Q: A lone tyrosine sits among methionines and charged side chains at a helical site on tubulin-specific chaperone A from Agaricales. What does a nanobody need to bind there?

The target is: MSDDIPSIKRQLKIKTGAVSRLWKEYNMYRKEAEEQKVKVDKMIADAGDEYEIRNAQRILAESEKMIEDTSSRVGKAAVDLREIVVVAKQHPEILDDEEYLKAQEVLQESNL

The starting nanobody is: EVQLVESGGGLVQAGGSLRLSCVASGIDVGRYRMAWYRQPPGNERDWVATIFLSRLEYADSVKGRFTVSRDNAKNTLYLQMNSLEPEDTATYYCWDEIDEIWGQGTLVTVSS

Computed backbone of the complex, before any changes:
């Protein structure tokens, strides 16, 4: 059981960073997919070239796959972070620590 | 920590070619929107090329001459520059959009 306070703080920092980064990636892919969808819809409305439309749809599909992949990764990283948060809660001096507070904030922000 | 290290710059005659490298650590270049920028002497940084999943985009001034690519196994981004012109003289930077991090740059000097 890894319950020495320096180790817990280190794990909090690392796992919080992992969740935070994956959450940024998720939002990046969602934004890209939204923008690409608008482009695809306009090309179809303008009766654009069929080959160009199919290529644009393929690019949209790539972003959509990355949204699904990143959503799954956020969930797994959040589980790992919650586990160390449970351990951290057993130590009253950690409850005011900046890494612990950041972990709680990131978990709240990244809740899917 | 995310780091980007560019290399491959140098002195080359007009009409020549160079390949720039950007070695990344702390990120996966295959998942992120990555870009090349350049800063000509005494000027601001100008966008050159972007790679995101299957999407490649180029500034008009370099289309047909420059190719951006990556090697996921080496976690490295490349810029192949052909038919170089004196106007391509600049410090070239790799850019990580999600972290908003620049490399240190690599100088390319194209002589007439």
């Amino acid at each position: 059981m890894s319950d020495d306070i320096p180790s817990i703080k280190r794990q909090l920092k690392i796992k919080t960073g992992a969740v935070s980064r994956l959450w940024k990636e998720y939002n990046m892919y969602r934004k890209e997919a939204e923008e690409q969808k608008v482009k695809v819809d306009k090309m179809i409305a303008d009766a654009g070239d069929e080959y160009e439309i199919r290529n644009a749809q393929r690019i949209l599909a790539e972003s959509e796959k990355m949204i699904e992949d990143t959503s799954s990764r956020v969930g797994k990283a959040a589980v790992d972070l919650r586990e160390i948060v449970v351990v951290a809660k057993q130590h009253p001096e950690i409850l005011d620590d900046e890494e612990y507070l950041k972990a709680q904030e990131v978990l709240q922000e990244s809740n899917l | 920590e995310v780091q980007l290290v560019e290399s491959g710059g140098g002195l080359v005659q007009a009409g020549g070619s160079l390949r720039l490298s950007c070695v990344a650590s702390g990120i996966d270049v295959g998942r992120y929107r990555m870009a090349w920028y350049r800063q000509p002497p005494g000027n601001e940084r100008d966008w050159v090329a972007t790679i995101f999943l299957s999407r490649l985009e180029y500034a008009d001034s370099v289309k047909g001459r420059f190719t951006v690519s990556r090697d996921n196994a080496k976690n490295t981004l490349y810029l192949q520059m052909n038919s170089l012109e004196p106007e391509d003289t600049a410090t070239y930077y790799c850019w990580d959009e999600i972290d908003e991090i620049w490399g240190q740059g690599t100088l390319v000097t194209v002589s007439s």

A: We can compare each mutant with the template, the best design so far. All structures, and all verdicts on binding, are computed rather than measured. Numbering runs sequentially along each chain, and replacements are always in the binder.

Q: What does R31H do in CDR1?

A: It is predicted to be harmful. Arg31 forms salt bridges with the target's Glu25 and Asp69 and hydrogen-bonds to Thr70. Histidine, shorter and mostly neutral, probably cannot do the same, though the mutant has no reliable modelled placement.

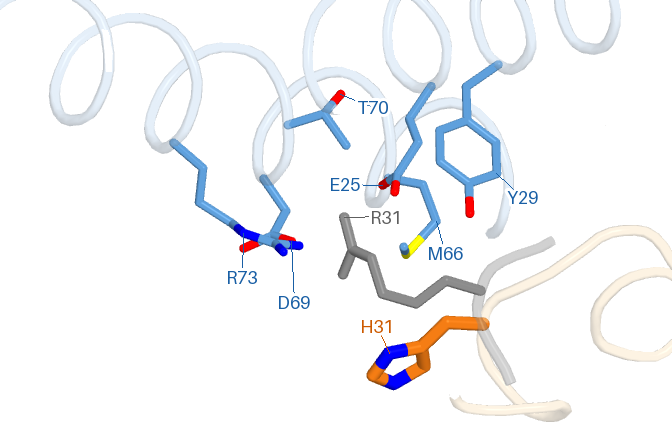
R31H near target Glu25, Asp69 and Thr70, with the old side chain gray, the new one orange and target residues blue. These views use one predicted model apiece and draw its polar contacts as dashes; the text counts only contacts that most of the models share.

Q: And Y32F/L53N, across CDR1 and CDR2?

A: This mutant underperforms in silico, and its position is uncertain. Phenylalanine lacks the hydroxyl of Tyr32, which hydrogen-bonds to target Arg21 and Glu25. Asparagine puts a polar group where Leu53 rests against target Glu62 and Met66. Either could be responsible.

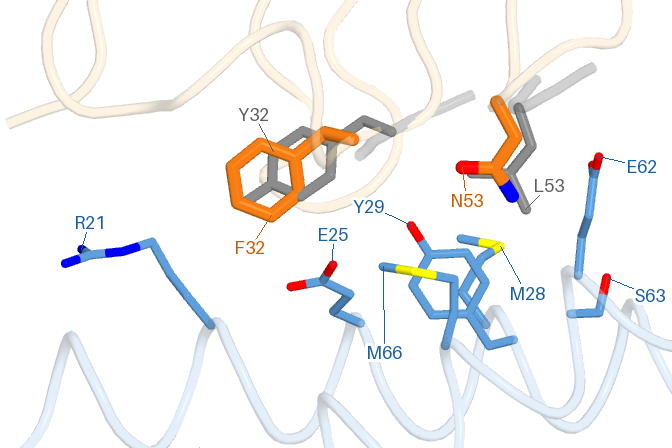
Y32F/L53N with target Arg21, Glu25, Glu62 and Met66.

Q: What about Y32W/F52Y?

A: It outperforms the start in silico and becomes the template. Trp32 trades the tyrosine's hydrogen bonds for packing against target Met28, Tyr29 and Glu32, while Tyr52 stays against Tyr29 and Glu32. Binder Ile27 also gains contact with target Arg21, and Leu53 with Tyr29. Neither replacement can be credited alone.

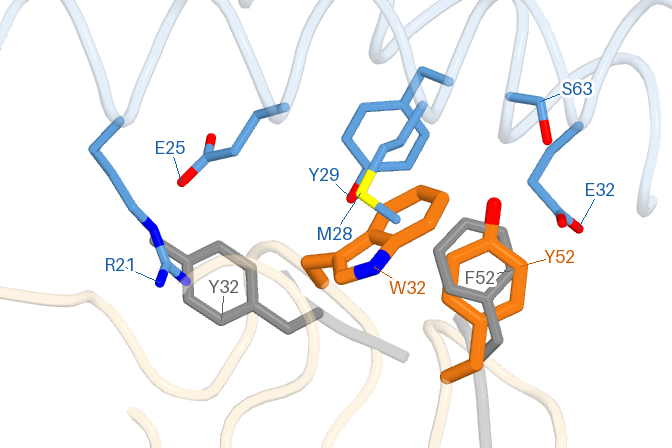
Y32W/F52Y with target Glu25, Met28, Tyr29 and Glu32.

Q: How does L53N fare by itself?

A: The predicted effect is negative. Leu53 nestles against the target's Tyr29, Glu62 and Met66, whereas asparagine only grazes Tyr29 and Glu62. This patch seems to prefer a hydrophobic partner.

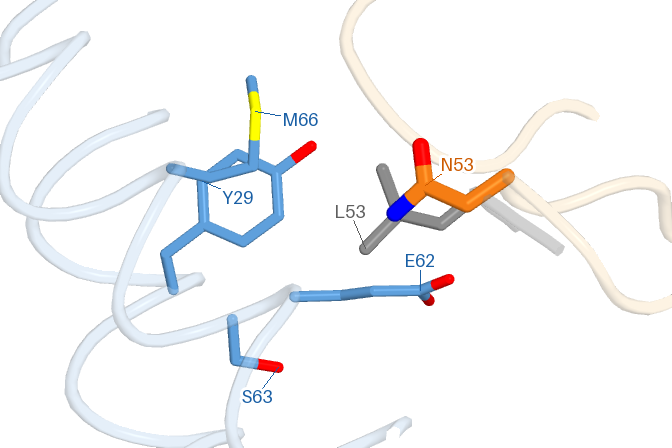
L53N beside target Tyr29, Glu62 and Met66.

Q: What happens with R33I/D96S, in CDR1 and CDR3?

A: It is predicted to be very damaging. The template's Arg33 pairs with target Glu32, and its Asp96 with target Arg21. Removing both charges plausibly explains the drop, but no dependable complex emerges to confirm it.

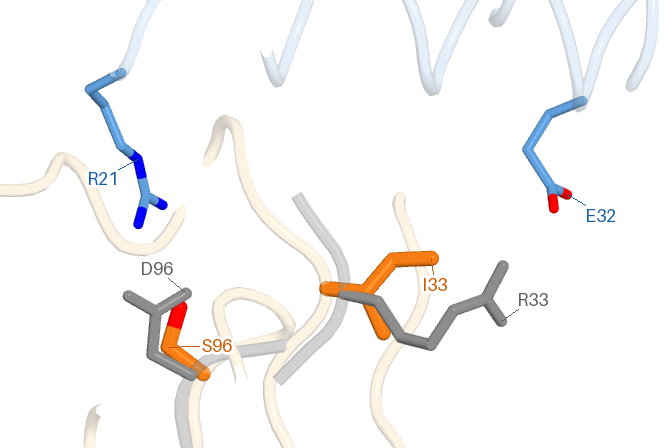
R33I/D96S laid onto the template's pose, with target Arg21 and Glu32.

Q: And L53T/D96Q?

A: It underperforms badly in silico, with no clear binding geometry. Threonine offers less hydrophobic surface to target Tyr29 and Met66, and glutamine cannot form a salt bridge with Arg21. Both losses may contribute.

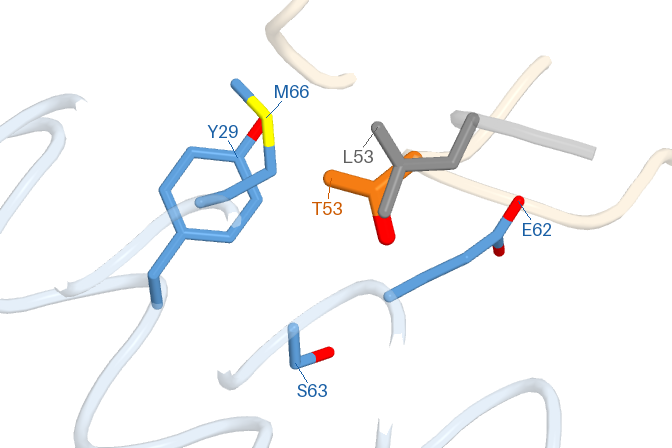
L53T laid onto the template's pose, with target Tyr29, Glu62 and Met66.

Q: What of S54Q/D96V?

A: The predicted effect is strongly negative. Ser54 hydrogen-bonds to target Arg58 and Glu62, and the mutant's own contacts cannot be trusted. These last mutants all lose Asp96, which suggests its charge matters, although each carries another replacement.

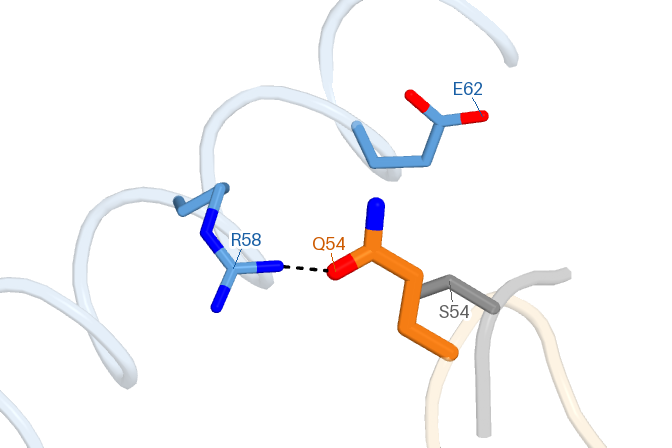
S54Q beside target Arg58 and Glu62.

Q: How about I98V in CDR3?

A: It is predicted to be harmless but no improvement, so the template stays. Valine meets the same target residues as isoleucine, Arg21, Lys24, Glu25 and Met28, apparently keeping enough hydrophobic surface.

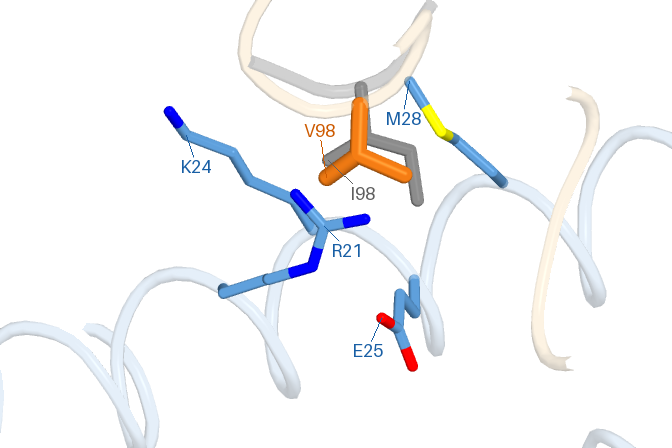
I98V with target Arg21, Lys24, Glu25 and Met28.

Q: What does S54H/D99Q do?

A: The pair is predicted to be harmful. His54 keeps a hydrogen bond to target Glu62 but not Arg58. Gln99 merely leans on target Arg21, where Asp99 forms salt bridges with Arg21 and Lys24. The bridge from binder Arg33 to Glu32 also goes, so poorer charge pairing is a plausible cause.

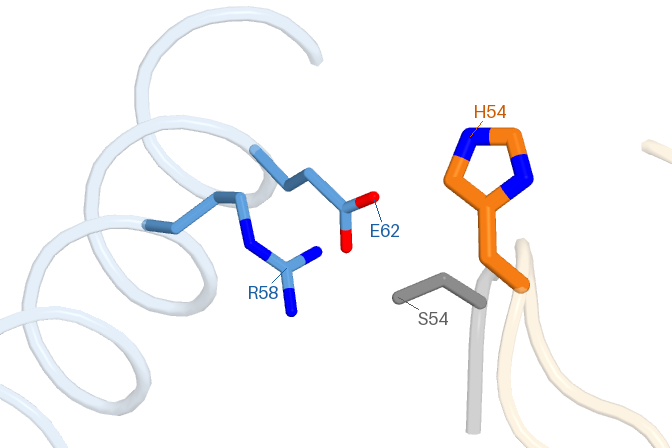
S54H beside target Arg58 and Glu62.

Q: And R33N/Y52N?

A: This mutant falls far below the template in silico and cannot be placed reliably. It gives up the charge facing target Glu32 and the ring lying against Tyr29 and Glu32. A small, neutral asparagine probably substitutes for neither.

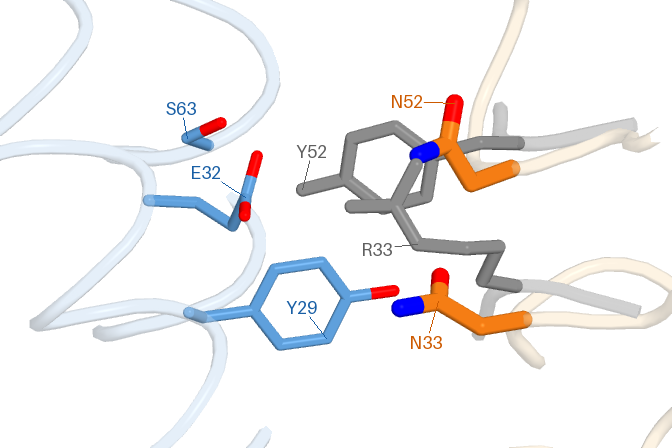
R33N/Y52N laid onto the template's pose, with target Tyr29, Glu32 and Ser63.

Q: What comes of Y52D/D96T?

A: It is predicted to be severely damaging. The geometry is unresolved, but Asp52 would swap a ring for a negative charge near target Glu32, while Thr96 would forfeit the salt bridge to Arg21.

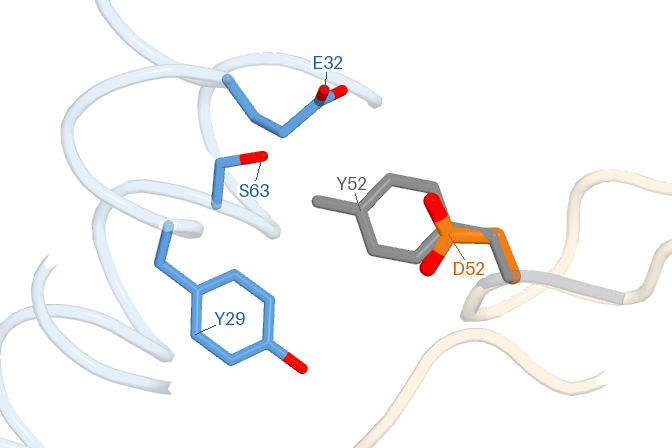
Y52D laid onto the template's pose, with target Tyr29, Glu32 and Ser63.

Q: How does I98L compare?

A: It is predicted to be advantageous and joins the template. Leu98 lies against target Arg21, Lys24 and Glu25, but leaves Met28. Binder Tyr52 gains a hydrogen bond to Glu32, while Arg33 loses its bridge there and Leu53 loses Tyr29. These mixed changes do not clearly explain the gain.

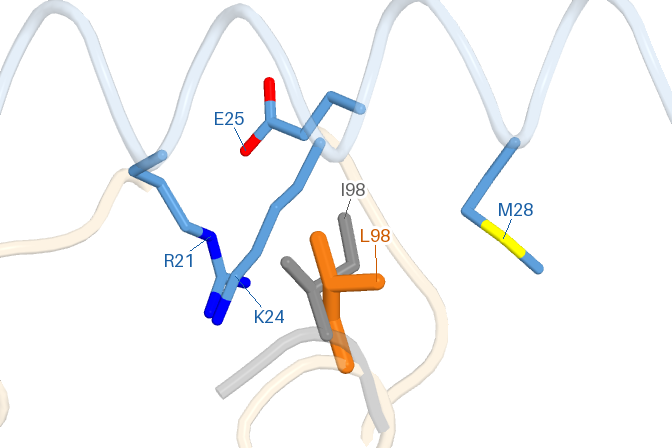
I98L with target Arg21, Lys24, Glu25 and Met28.

Q: What about L56I/E57D in CDR2?

A: The pair is predicted to be tolerated, without benefit, and is not kept. Both replacements are conservative, and neither position makes lasting contact with the target before or after.

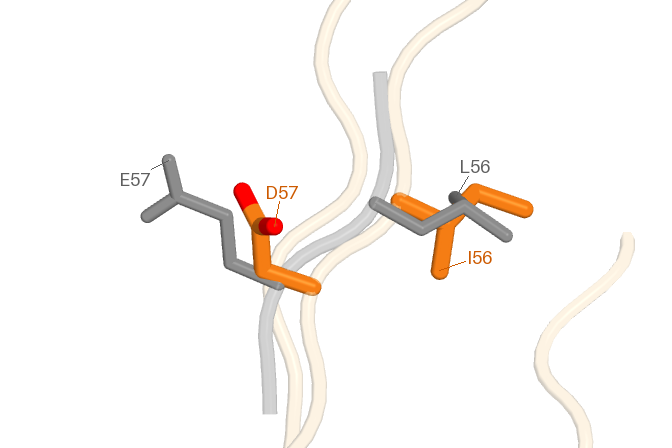
L56I/E57D, with no target residue close enough to draw.

Q: And L98H?

A: The predicted effect is sharply negative. Histidine touches target Met28 instead of Arg21, Lys24 and Glu25, and binder Asp96 loses its bridge to Arg21. A polar ring seems a poor match for the hydrocarbon stems of those charged side chains.

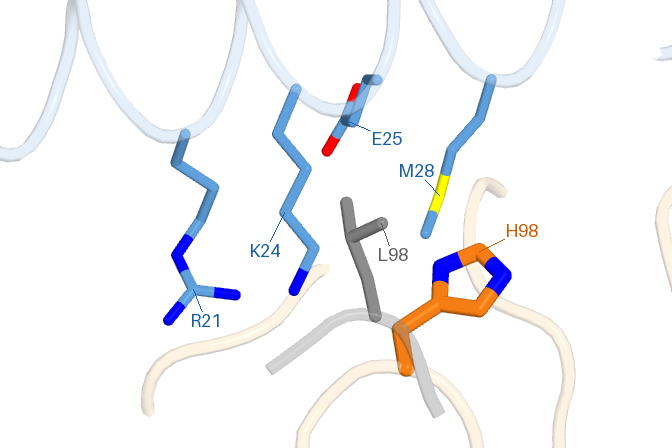
L98H with target Arg21, Lys24, Glu25 and Met28.

Q: What happens with W32G/L56I?

A: It greatly outperforms the template in silico, and both replacements carry forward. Tryptophan's packing against target Met28 and Tyr29 gives way to a backbone hydrogen bond from Gly32 to Tyr29, while binder Arg31 loses its own. Binder Arg33 and Tyr52 now reach Met28, and Arg33 regains Glu32, though the Tyr52 hydrogen bond to Glu32 and an Arg55 bridge to target Glu62 disappear. Glycine may give its neighbours room to settle. Ile56 makes no stable target contact, but a contribution cannot be excluded.

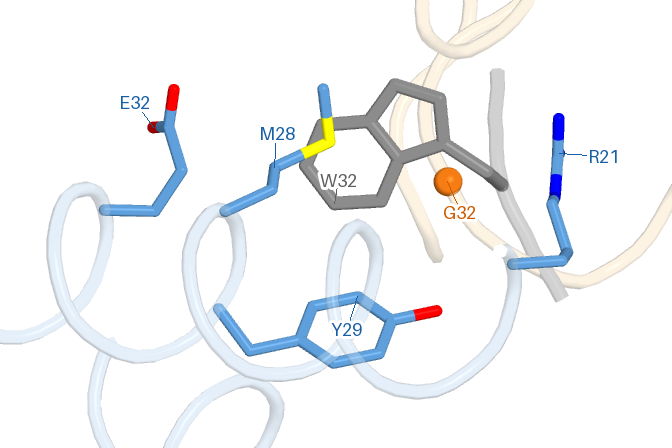
W32G with target Arg21, Met28, Tyr29 and Glu32.

Q: How does G32M fare?

A: It is predicted to be damaging. Met32 contacts target Glu25 and Met28, but the backbone bond to Tyr29 returns to binder Arg31. Binder Arg33 loses Met28, and Ile27 loses Arg21. This fits the idea that a side chain here displaces neighbouring contacts.

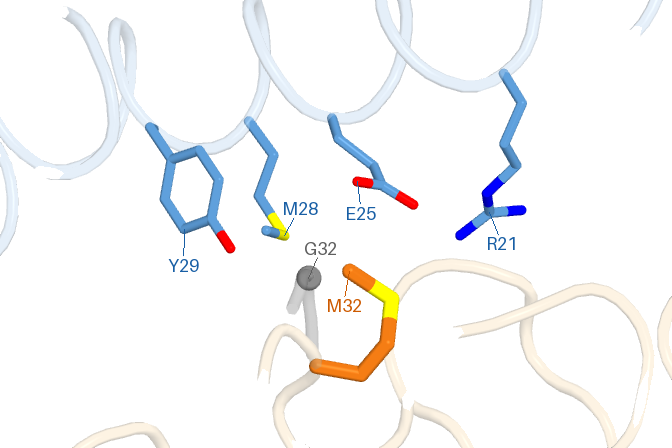
G32M with target Arg21, Glu25, Met28 and Tyr29.

Q: And L98Y?

A: It underperforms by a wide margin in silico. Tyrosine keeps target Glu25 and Met28 but loses Arg21 and Lys24, while binder Arg33, Tyr52 and Glu97 all part from Met28. As with histidine, a ring appears to fit poorly.

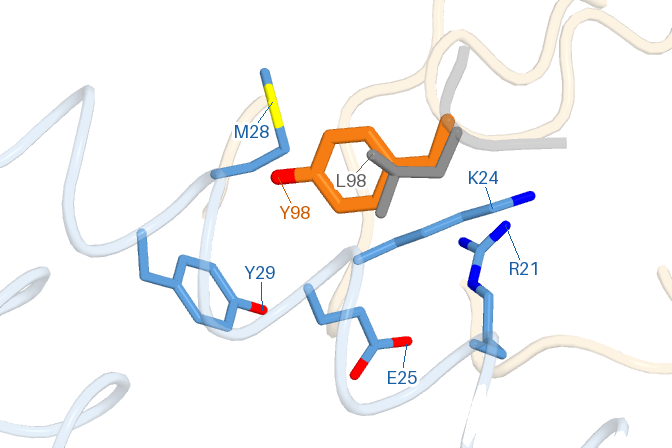
L98Y with target Arg21, Lys24, Glu25 and Met28.

Q: Which design comes out best overall?

A: The one carrying Y32G/F52Y/L56I/I98L relative to the start, which it far outperforms in silico, with a confidently predicted interface.

Its sequence is: EVQLVESGGGLVQAGGSLRLSCVASGIDVGRGRMAWYRQPPGNERDWVATIYLSRIEYADSVKGRFTVSRDNAKNTLYLQMNSLEPEDTATYYCWDELDEIWGQGTLVTVSS

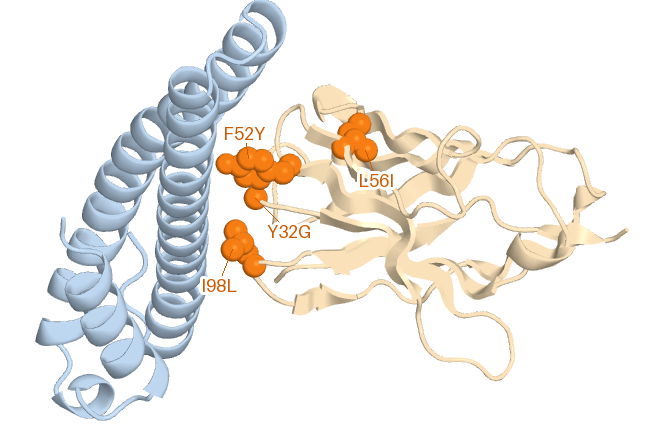
The final complex, with the target pale blue, the binder pale orange and side chains that differ from the start as orange spheres.

Q: So what does this target want from a binder?

A: The predictions favor complementary charges around a snug centre at the target's Met28 and Tyr29. Binder Arg31 pairs with target Glu25 and Asp69, and Arg33 and Arg55 with Glu32. Binder Asp96 and Asp99 face target Arg21, with Asp99 also reaching Lys24.

At the centre, they favor glycine at binder position 32, an aromatic ring at 52, and leucine at 53 against target Tyr29 and Met66. Nearby, the small Ser54 hydrogen-bonds to target Glu62. Position 98 suits an aliphatic side chain, with leucine the best of those tried.

They argue against rings at 98, histidine at 31, methionine in place of Gly32 and asparagine at 53. Removing the charges at 33, 96 or 99, or the ring at 52, also looks costly, though that evidence comes only from paired replacements.